Researcher: A tyrosine stands out from a helix of the target, with hydrophobic side chains and positive charges around it. The target is a formimidoyltetrahydrofolate cyclodeaminase from Bacillota, or possibly one domain of it, and the binder is a 64-residue minibinder.

Target sequence: MDYKDVMDLILDTDDVTVGGGSASALSGALACGLIGMVCKLSTKKDYGIAPDMQLEYARELEELREKLFKGVVDDANAYGVIRDAYKLPKETEEEKVIRKQAIADAGVVGASAPLENAKLCRRVYDIGLKLDGKTNPNCYTDLAIGCELAKIGTNGCLMNIDANLPLVKDEAKLQEFNDAMKELRIY

Starting binder: GVSPLRYAEVAKEYAAELIAQGYEDIAIDLYGYLMFGEPLDEDDPELMEKYRKFNELLAAAARE

A model of the two together, with the target as the first chain:
């Protein structure tokens, strides 16, 4: 899927399957672009981090960007799994039992996709923090904006994990999701 | 009215209450409507009663 297809997916206001979780992953990808550019512009001298380390951060941010682009699609697909589970028949008691379990399983899928995206966005944010005060000062606003985009991406993904938790029946998965949200939240 | 974040909090808390009270099937369907836009079965009187109770809780939250 190319970048145009990803943008068309997110910007389609008639598509109810693409929402805040997908937008949060994209926010993280945008942060990768800005912070990565700052890294590459901070290599003509040592601003507090060696030029080779700035380039290594830029390479990591490019990898994170690509994973977050995939994360946009993964989030939309996870929403589809929830929708499909709710569409299962519920005319008989057997159908109701099957549907209830499918919705619970879908809740795990629905929380897992934004969890992965939150981990990626959090790493972008943490890289931004390591760079603070140690980059080309002419790029300060781009670094600051990139950090804000990563923060929004992280916390937005966490909101989307939380929205799925009432569907989740697996207690071990609930504990995992709650622990991860506490660890990843940016205050 | 209430903020979208407060709406989501009320919806999550009420779903948990309904599950604890033994209304799991109703809770799941109502939560699907409130949070994921799934259709609400308006011909189910017990579901509609719980939905009316949700709106009372939402109105109470708006007065906070």
């Amino acid at each position: 899927m190319d970048y145009k297809d990803v943008m068309d997916l997110i910007l389609d206001t008639d598509d109810v399957t693409v929402g805040g979780g997908s937008a949060s992953a994209l926010s993280g990808a945008l942060a990768c672009g800005l912070i990565g550019m700052v890294c590459k512009l901070s290599t003509k001298k040592d601003y507090g981090i060696a030029p080779d380390m700035q380039l290594e951060y830029a390479r990591e941010l490019e990898e994170l960007r690509e994973k977050l682009f995939k994360g946009v699609v993964d989030d939309a697909n996870a929403y589809g799994v929830i929708r499909d589970a709710y569409k299962l028949p519920k005319e008989t008691e057997e159908e109701k039992v099957i549907r209830k379990q499918a919705i619970a399983d879908a809740g795990v899928v629905g929380a897992s996709a934004p969890l992965e995206n939150a981990k990626l966005c959090r790493r972008v944010y943490d890289i931004g923090l390591k760079l603070d005060g140690k980059t080309n000062p002419n790029c300060y606003t781009d670094l600051a904006i990139g950090c804000e985009l990563a923060k929004i991406g992280t916390n937005g993904c966490l909101m989307n994990i939380d929205a799925n938790l009432p569907l989740v029946k697996d207690e071990a998965k609930l504990q995992e999701f709650n622990d991860a949200m506490k660890e990843l939240r940016i205050y | 009215g209430v903020s979208p974040l407060r709406y989501a909090e009320v919806a999550k808390e009420y779903a948990a209450e309904l599950i604890a009270q033994g209304y799991e099937d109703i809770a799941i369907d109502l939560y699907g409507y409130l949070m994921f836009g799934e259709p609400l079965d308006e011909d189910d009187p017990e579901l509609m009663e719980k939905y009316r109770k949700f709106n009372e809780l939402l109105a109470a939250a708006a007065r906070e």

How do they meet?

Modeller: Nothing here is measured; structures and outcomes alike are computed predictions. That tyrosine is the target's Y86. The binder's second helix lies against it, with acidic residues facing the target's K90, R99 and K100, while K12 on its first helix pairs with the target's D162. Every mutation is in the binder, and each mutant is compared with the parent sequence, the best design so far.

Researcher: G32, in the second helix, only grazes the target's Y86. What does G32F do?

Modeller: The mutant ranks about level, so the parent sequence stays. F32 packs against the target's I82, Y86, I103 and L167, and the binder's D29 and E38 gain polar contacts. However, E24 loses its salt bridge, I28 its backbone hydrogen bond and F36 its contact with the target's I82. The gains and losses may cancel.

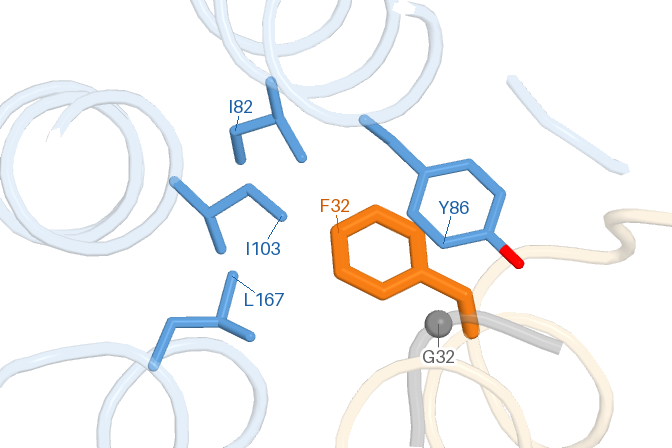
G32F beside the target's I82, Y86, I103 and L167, with the old side chain gray, the new one orange and target residues blue. In every panel, a dashed line is a polar contact in that particular model; only those that persist from model to model count as bonds in the text.

Researcher: And G32L, at the same glycine beside the target's Y86?

Modeller: It ranks far lower, with no reliable bound arrangement. A branched side chain may fit less easily than a flat ring, but there are no dependable contacts to confirm that.

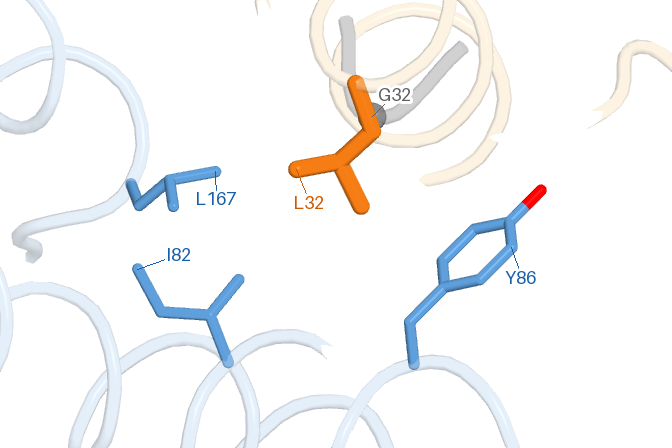
G32L with the target's I82, Y86 and L167.

Researcher: In the second helix, D25 forms a salt bridge with the target's K100. I28 packs against the target's Y86, K100 and I103, with a backbone hydrogen bond to Y86. What about D25K with I28V?

Modeller: That pair ranks lower. K25 puts a positive charge near the target's R99, and the binder's D29 loses its bridge to K90. V28 keeps the other contacts but no longer reaches K100. Repulsion is a plausible cause, though the mutations aren't separated.

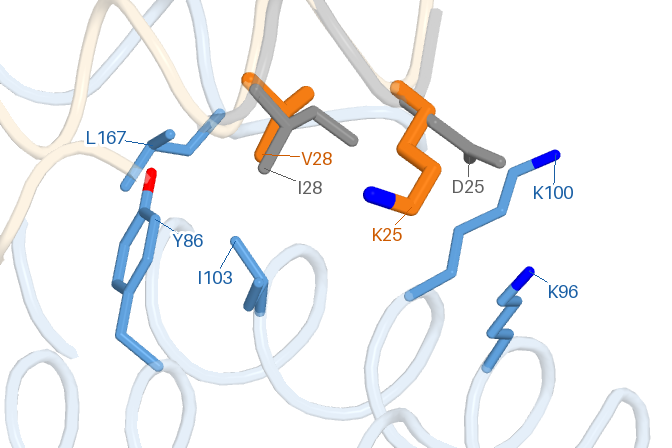
D25K and I28V with the target's Y86, K96, K100, I103 and L167.

Researcher: How does G32W fare, replacing the glycine that brushes the target's Y86?

Modeller: Far lower than the parent sequence, and the binder finds no convincing placement. The double ring may be hard to accommodate in this setting, although phenylalanine shows that some bulk is tolerated.

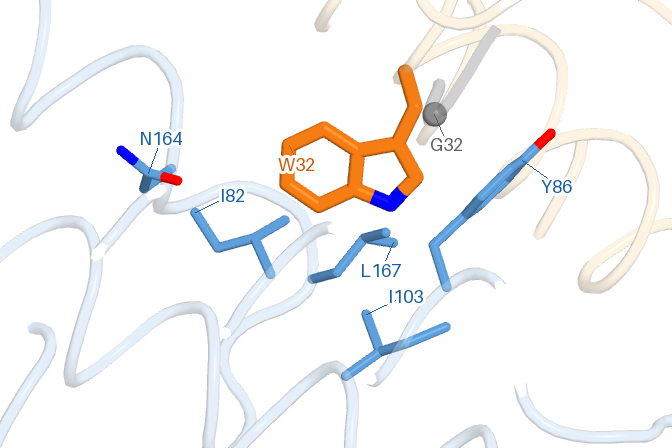
G32W among the target's I82, Y86, I103, N164 and L167.

Researcher: Y31, next to that glycine, hydrogen-bonds to the backbone of the target's A163 and rests on P166. Suppose Y31R comes with G32S?

Modeller: The mutant ranks far lower, and how it would dock is uncertain. Losing an aromatic ring against proline could matter, but so could the serine.

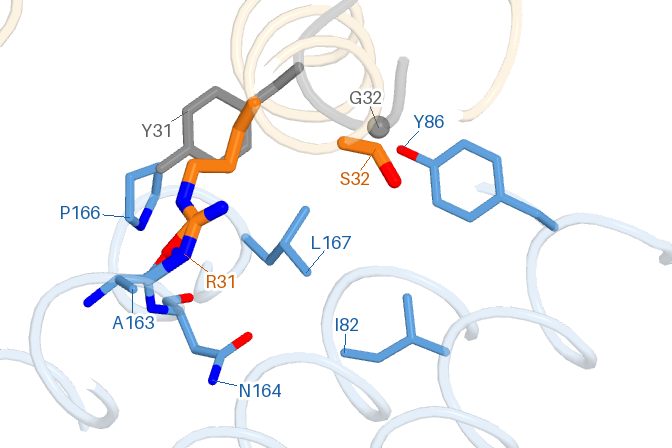
Y31R and G32S with the target's I82, Y86, A163, N164, P166 and L167.

Researcher: Also in the second helix, E24 packs and pairs with the target's K100. F36 contacts the target's Y79, I82, N164 and L167, with a backbone hydrogen bond to Y79. What follows from E24A and F36K?

Modeller: The ranking hardly moves, and the parent sequence stands. A24 makes no lasting contact. K36 keeps the backbone bond and hydrogen-bonds to N164, which may offset the lost packing. The E24 salt bridge looks dispensable, at least in this combination.

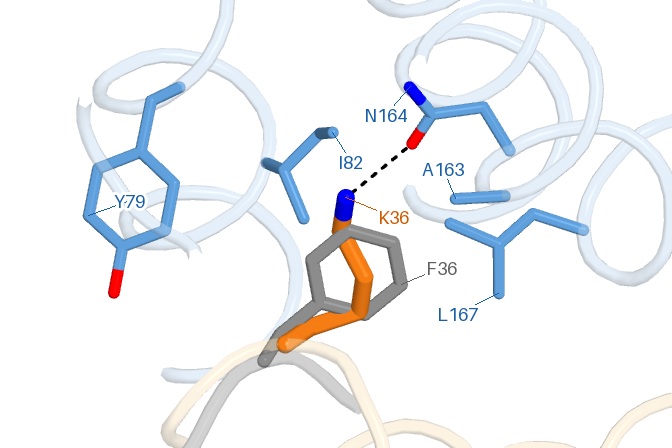
F36K with the target's Y79, I82, A163, N164 and L167.

Researcher: D29, on that helix, bridges to the target's K90 and R99, and the loop residue E38 lies against the target's R83 and Y86. What happens with D29W and E38V?

Modeller: Together they rank lower. W29 leans on K90 but cannot form salt bridges, and the shorter V38 touches only Y86. Either lost charge pairing or lost reach could be responsible.

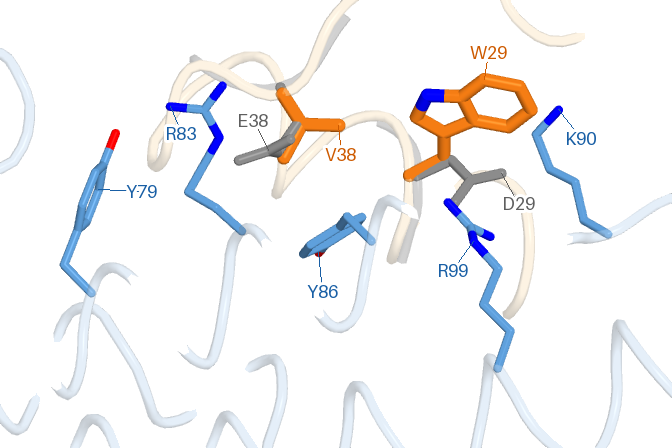
D29W and E38V with the target's Y79, R83, Y86, K90 and R99.

Researcher: Take D25Q with D29Q, at the aspartates that pair with the target's K100, K90 and R99.

Modeller: This mutant ranks far lower and has no trustworthy bound pose. Glutamine is polar but neutral, which suggests that this basic patch needs negative charge opposite it. The share of each aspartate is unknown.

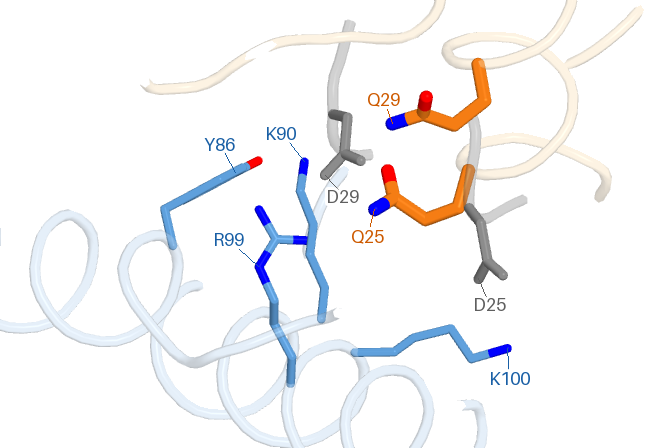
D25Q and D29Q, laid onto the parent sequence's pose, with the target's Y86, K90, R99 and K100.

Researcher: What about F36A, where the ring sits among the target's Y79, I82, N164 and L167?

Modeller: Alanine ranks lower. Only the backbone hydrogen bond to Y79 survives. A methyl group probably cannot replace the ring's packing, and unlike lysine it offers no polar contact in exchange.

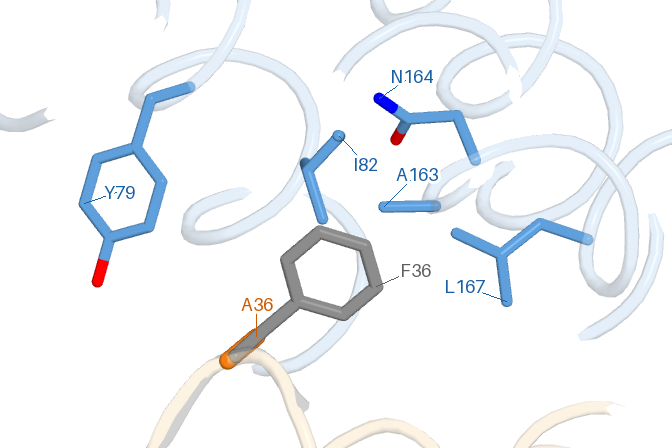
F36A with the target's Y79, I82, A163, N164 and L167.

Researcher: And F36T, replacing the same ring and its contacts?

Modeller: It also ranks below the parent sequence. T36 just skims the target's Y79, and the backbone bond is gone. Threonine seems too short to reach N164, and its branching near the backbone is poorly suited to a helix.

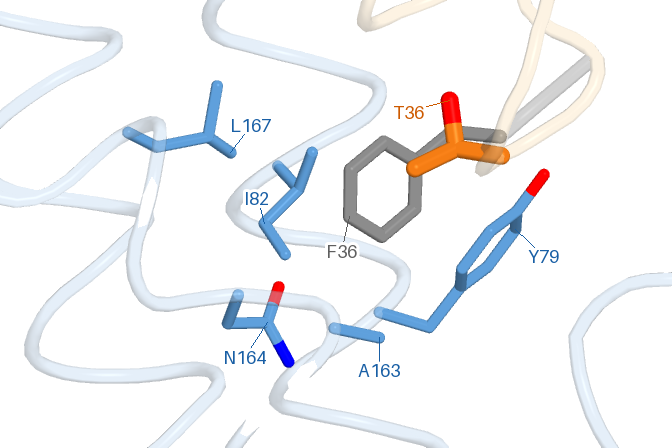
F36T with the target's Y79, I82, A163, N164 and L167.

Researcher: I19, in the first helix, makes glancing contact with the target's P166, while I28 lies against the target's Y86, K100 and I103. How do I19K and I28L do?

Modeller: They rank higher, and this mutant becomes the parent sequence. K19 hydrogen-bonds to the backbone of P166. L28 keeps the backbone bond to Y86 and packs against the target's K100 and L167. The new polar contact or the shifted packing could explain the gain, so neither gets sole credit.

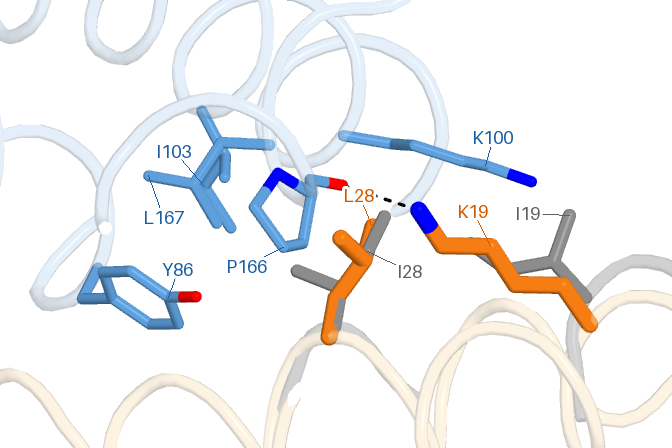
I19K and I28L with the target's Y86, K100, I103, P166 and L167.

Researcher: From there, consider L28V with E38L. L28 packs on the target's K100 and L167, and E38 on its R83 and Y86.

Modeller: The rank is essentially unchanged, so neither is carried forward. V28 packs against the target's Y86 and I103 instead, L38 keeps the glutamate's partners, and the binder's E24 loses its salt bridge. Position 28 appears to accept different aliphatic side chains, and position 38 may not need a charge.

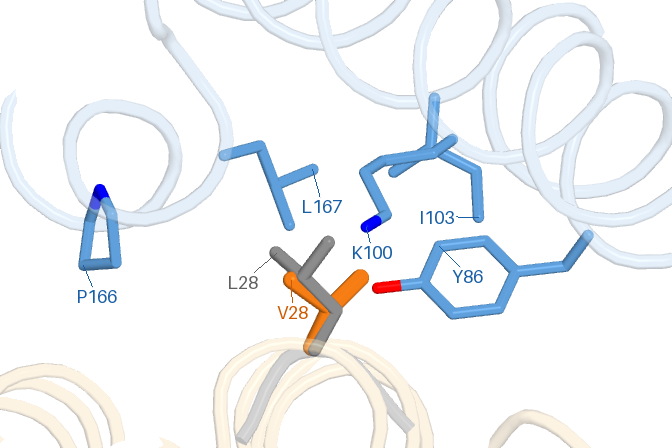
L28V with the target's Y86, K100, I103, P166 and L167.

Researcher: G32 is still close to the target's Y86, and F36 to its Y79, I82, N164 and L167. What does G32W with F36Y give?

Modeller: A mutant that ranks lower. W32 finds a place against the target's Y79, I82, R83 and Y86, while Y36 packs on Y79 and hydrogen-bonds to N164, without the backbone bond. The binder's Y31 and E38 gain contacts, but L28 loses its packing and E38 leaves Y86. The larger rings may be displacing useful neighbors.

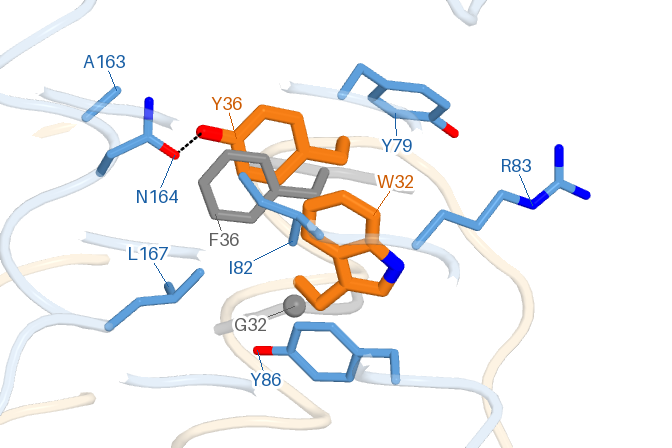
G32W and F36Y with the target's Y79, I82, R83, Y86, A163, N164 and L167.

Researcher: Y31 bonds to the backbone of the target's A163 and packs on P166. What of Y31W alone?

Modeller: It ranks far lower. Yet W31 keeps that bond and packs against the target's A163, P166 and L167, and the binder's G32 and E38 gain polar contacts. The binder's K12 does lose its packing on P166, but the contacts don't explain so large a drop.

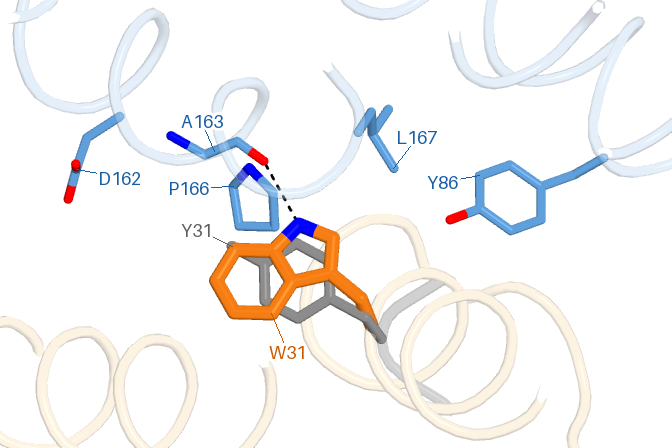
Y31W with the target's Y86, D162, A163, P166 and L167.

Researcher: Now combine D29W and F36K. D29 pairs with the target's K90 and R99, and F36 packs around its Y79 and I82.

Modeller: The combination ranks far lower, with no settled binding arrangement. Each mutation did less harm in its earlier pairing, so giving up salt bridges and aromatic packing together may be too much. The parent sequence has also changed since then.

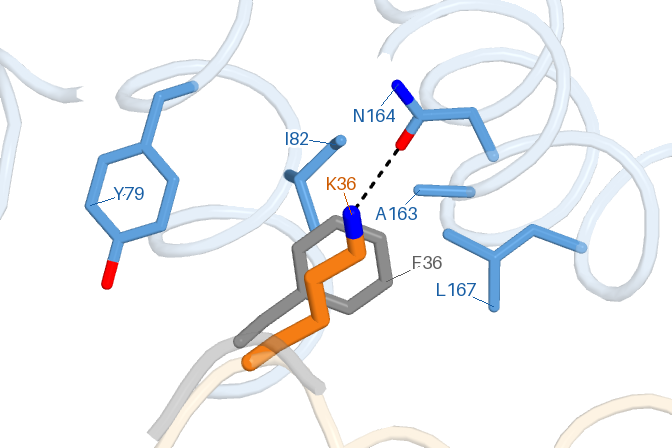
F36K with the target's Y79, I82, A163, N164 and L167.

Researcher: E38, in the loop, rests against the target's R83 and Y86. What does E38M do?

Modeller: Methionine ranks higher and is carried into the parent sequence. M38 keeps both partners and also reaches the target's Y79. Its long, flexible, nonpolar chain probably suits the tyrosine rings and the arginine's hydrocarbon stem. Neither valine nor leucine reached Y79 from here.

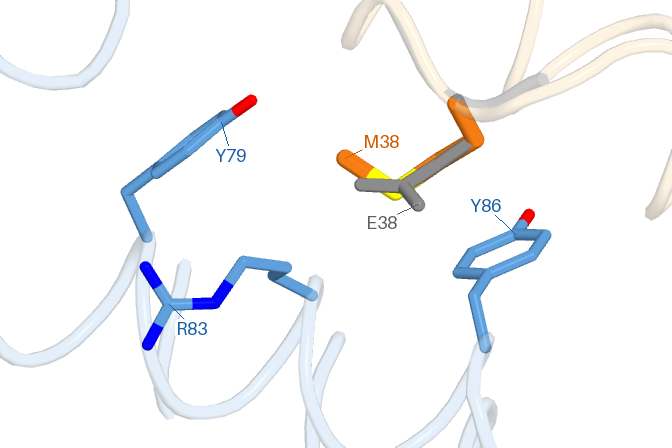
E38M with the target's Y79, R83 and Y86.

Researcher: D41, another loop residue, scarcely meets the target's K90. And D41Y?

Modeller: It ranks on a par with the parent sequence, so D41 stays. Y41 packs against K90 and hydrogen-bonds to the target's R99. Those contacts may merely make up for removing a negative charge near the basic patch.

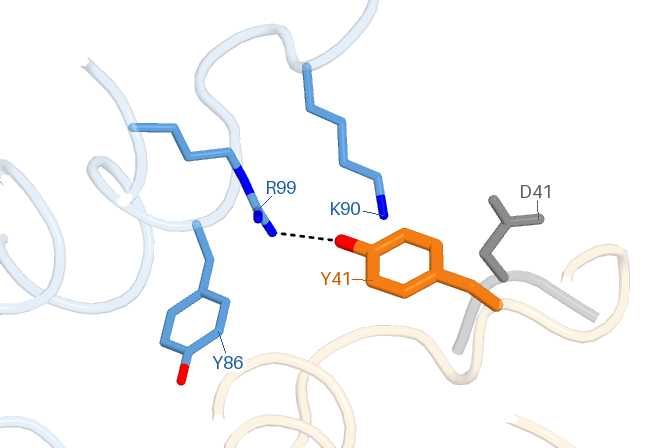
D41Y with the target's Y86, K90 and R99.

Researcher: Which design comes out best overall?

Modeller: The one carrying I19K, I28L and E38M. It ranks far higher than the starting binder, and its interface is predicted with confidence.

Final binder: GVSPLRYAEVAKEYAAELKAQGYEDIALDLYGYLMFGMPLDEDDPELMEKYRKFNELLAAAARE

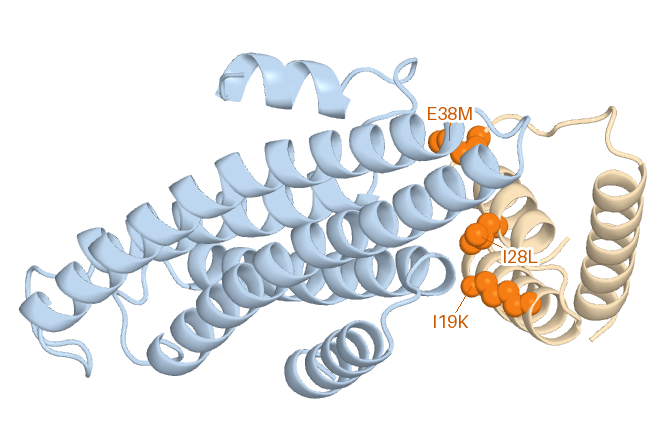
The whole final complex, with the target pale blue, the binder pale orange and side chains that differ from the start as orange spheres.

Researcher: So what does this target want from a binder?

Modeller: The predictions favor aspartates at binder positions 25 and 29, facing the target's K90, R99 and K100, with E24 less important. They favor an aliphatic residue at 28, tyrosine at 31 against the target's A163 and P166, and methionine at 38 across its Y79, R83 and Y86. Position 36 needs reach: phenylalanine packs well, and lysine is tolerated in one pairing. Near the target's P166, the best design has K19 bonding to the backbone and K12 pairing with D162.

The predictions argue against neutralizing or reversing the aspartates, short side chains at 36, tryptophan at 31, and leucine or tryptophan at 32, where glycine suffices and phenylalanine brings no net gain. Extra contacts alone do not ensure stronger predicted binding.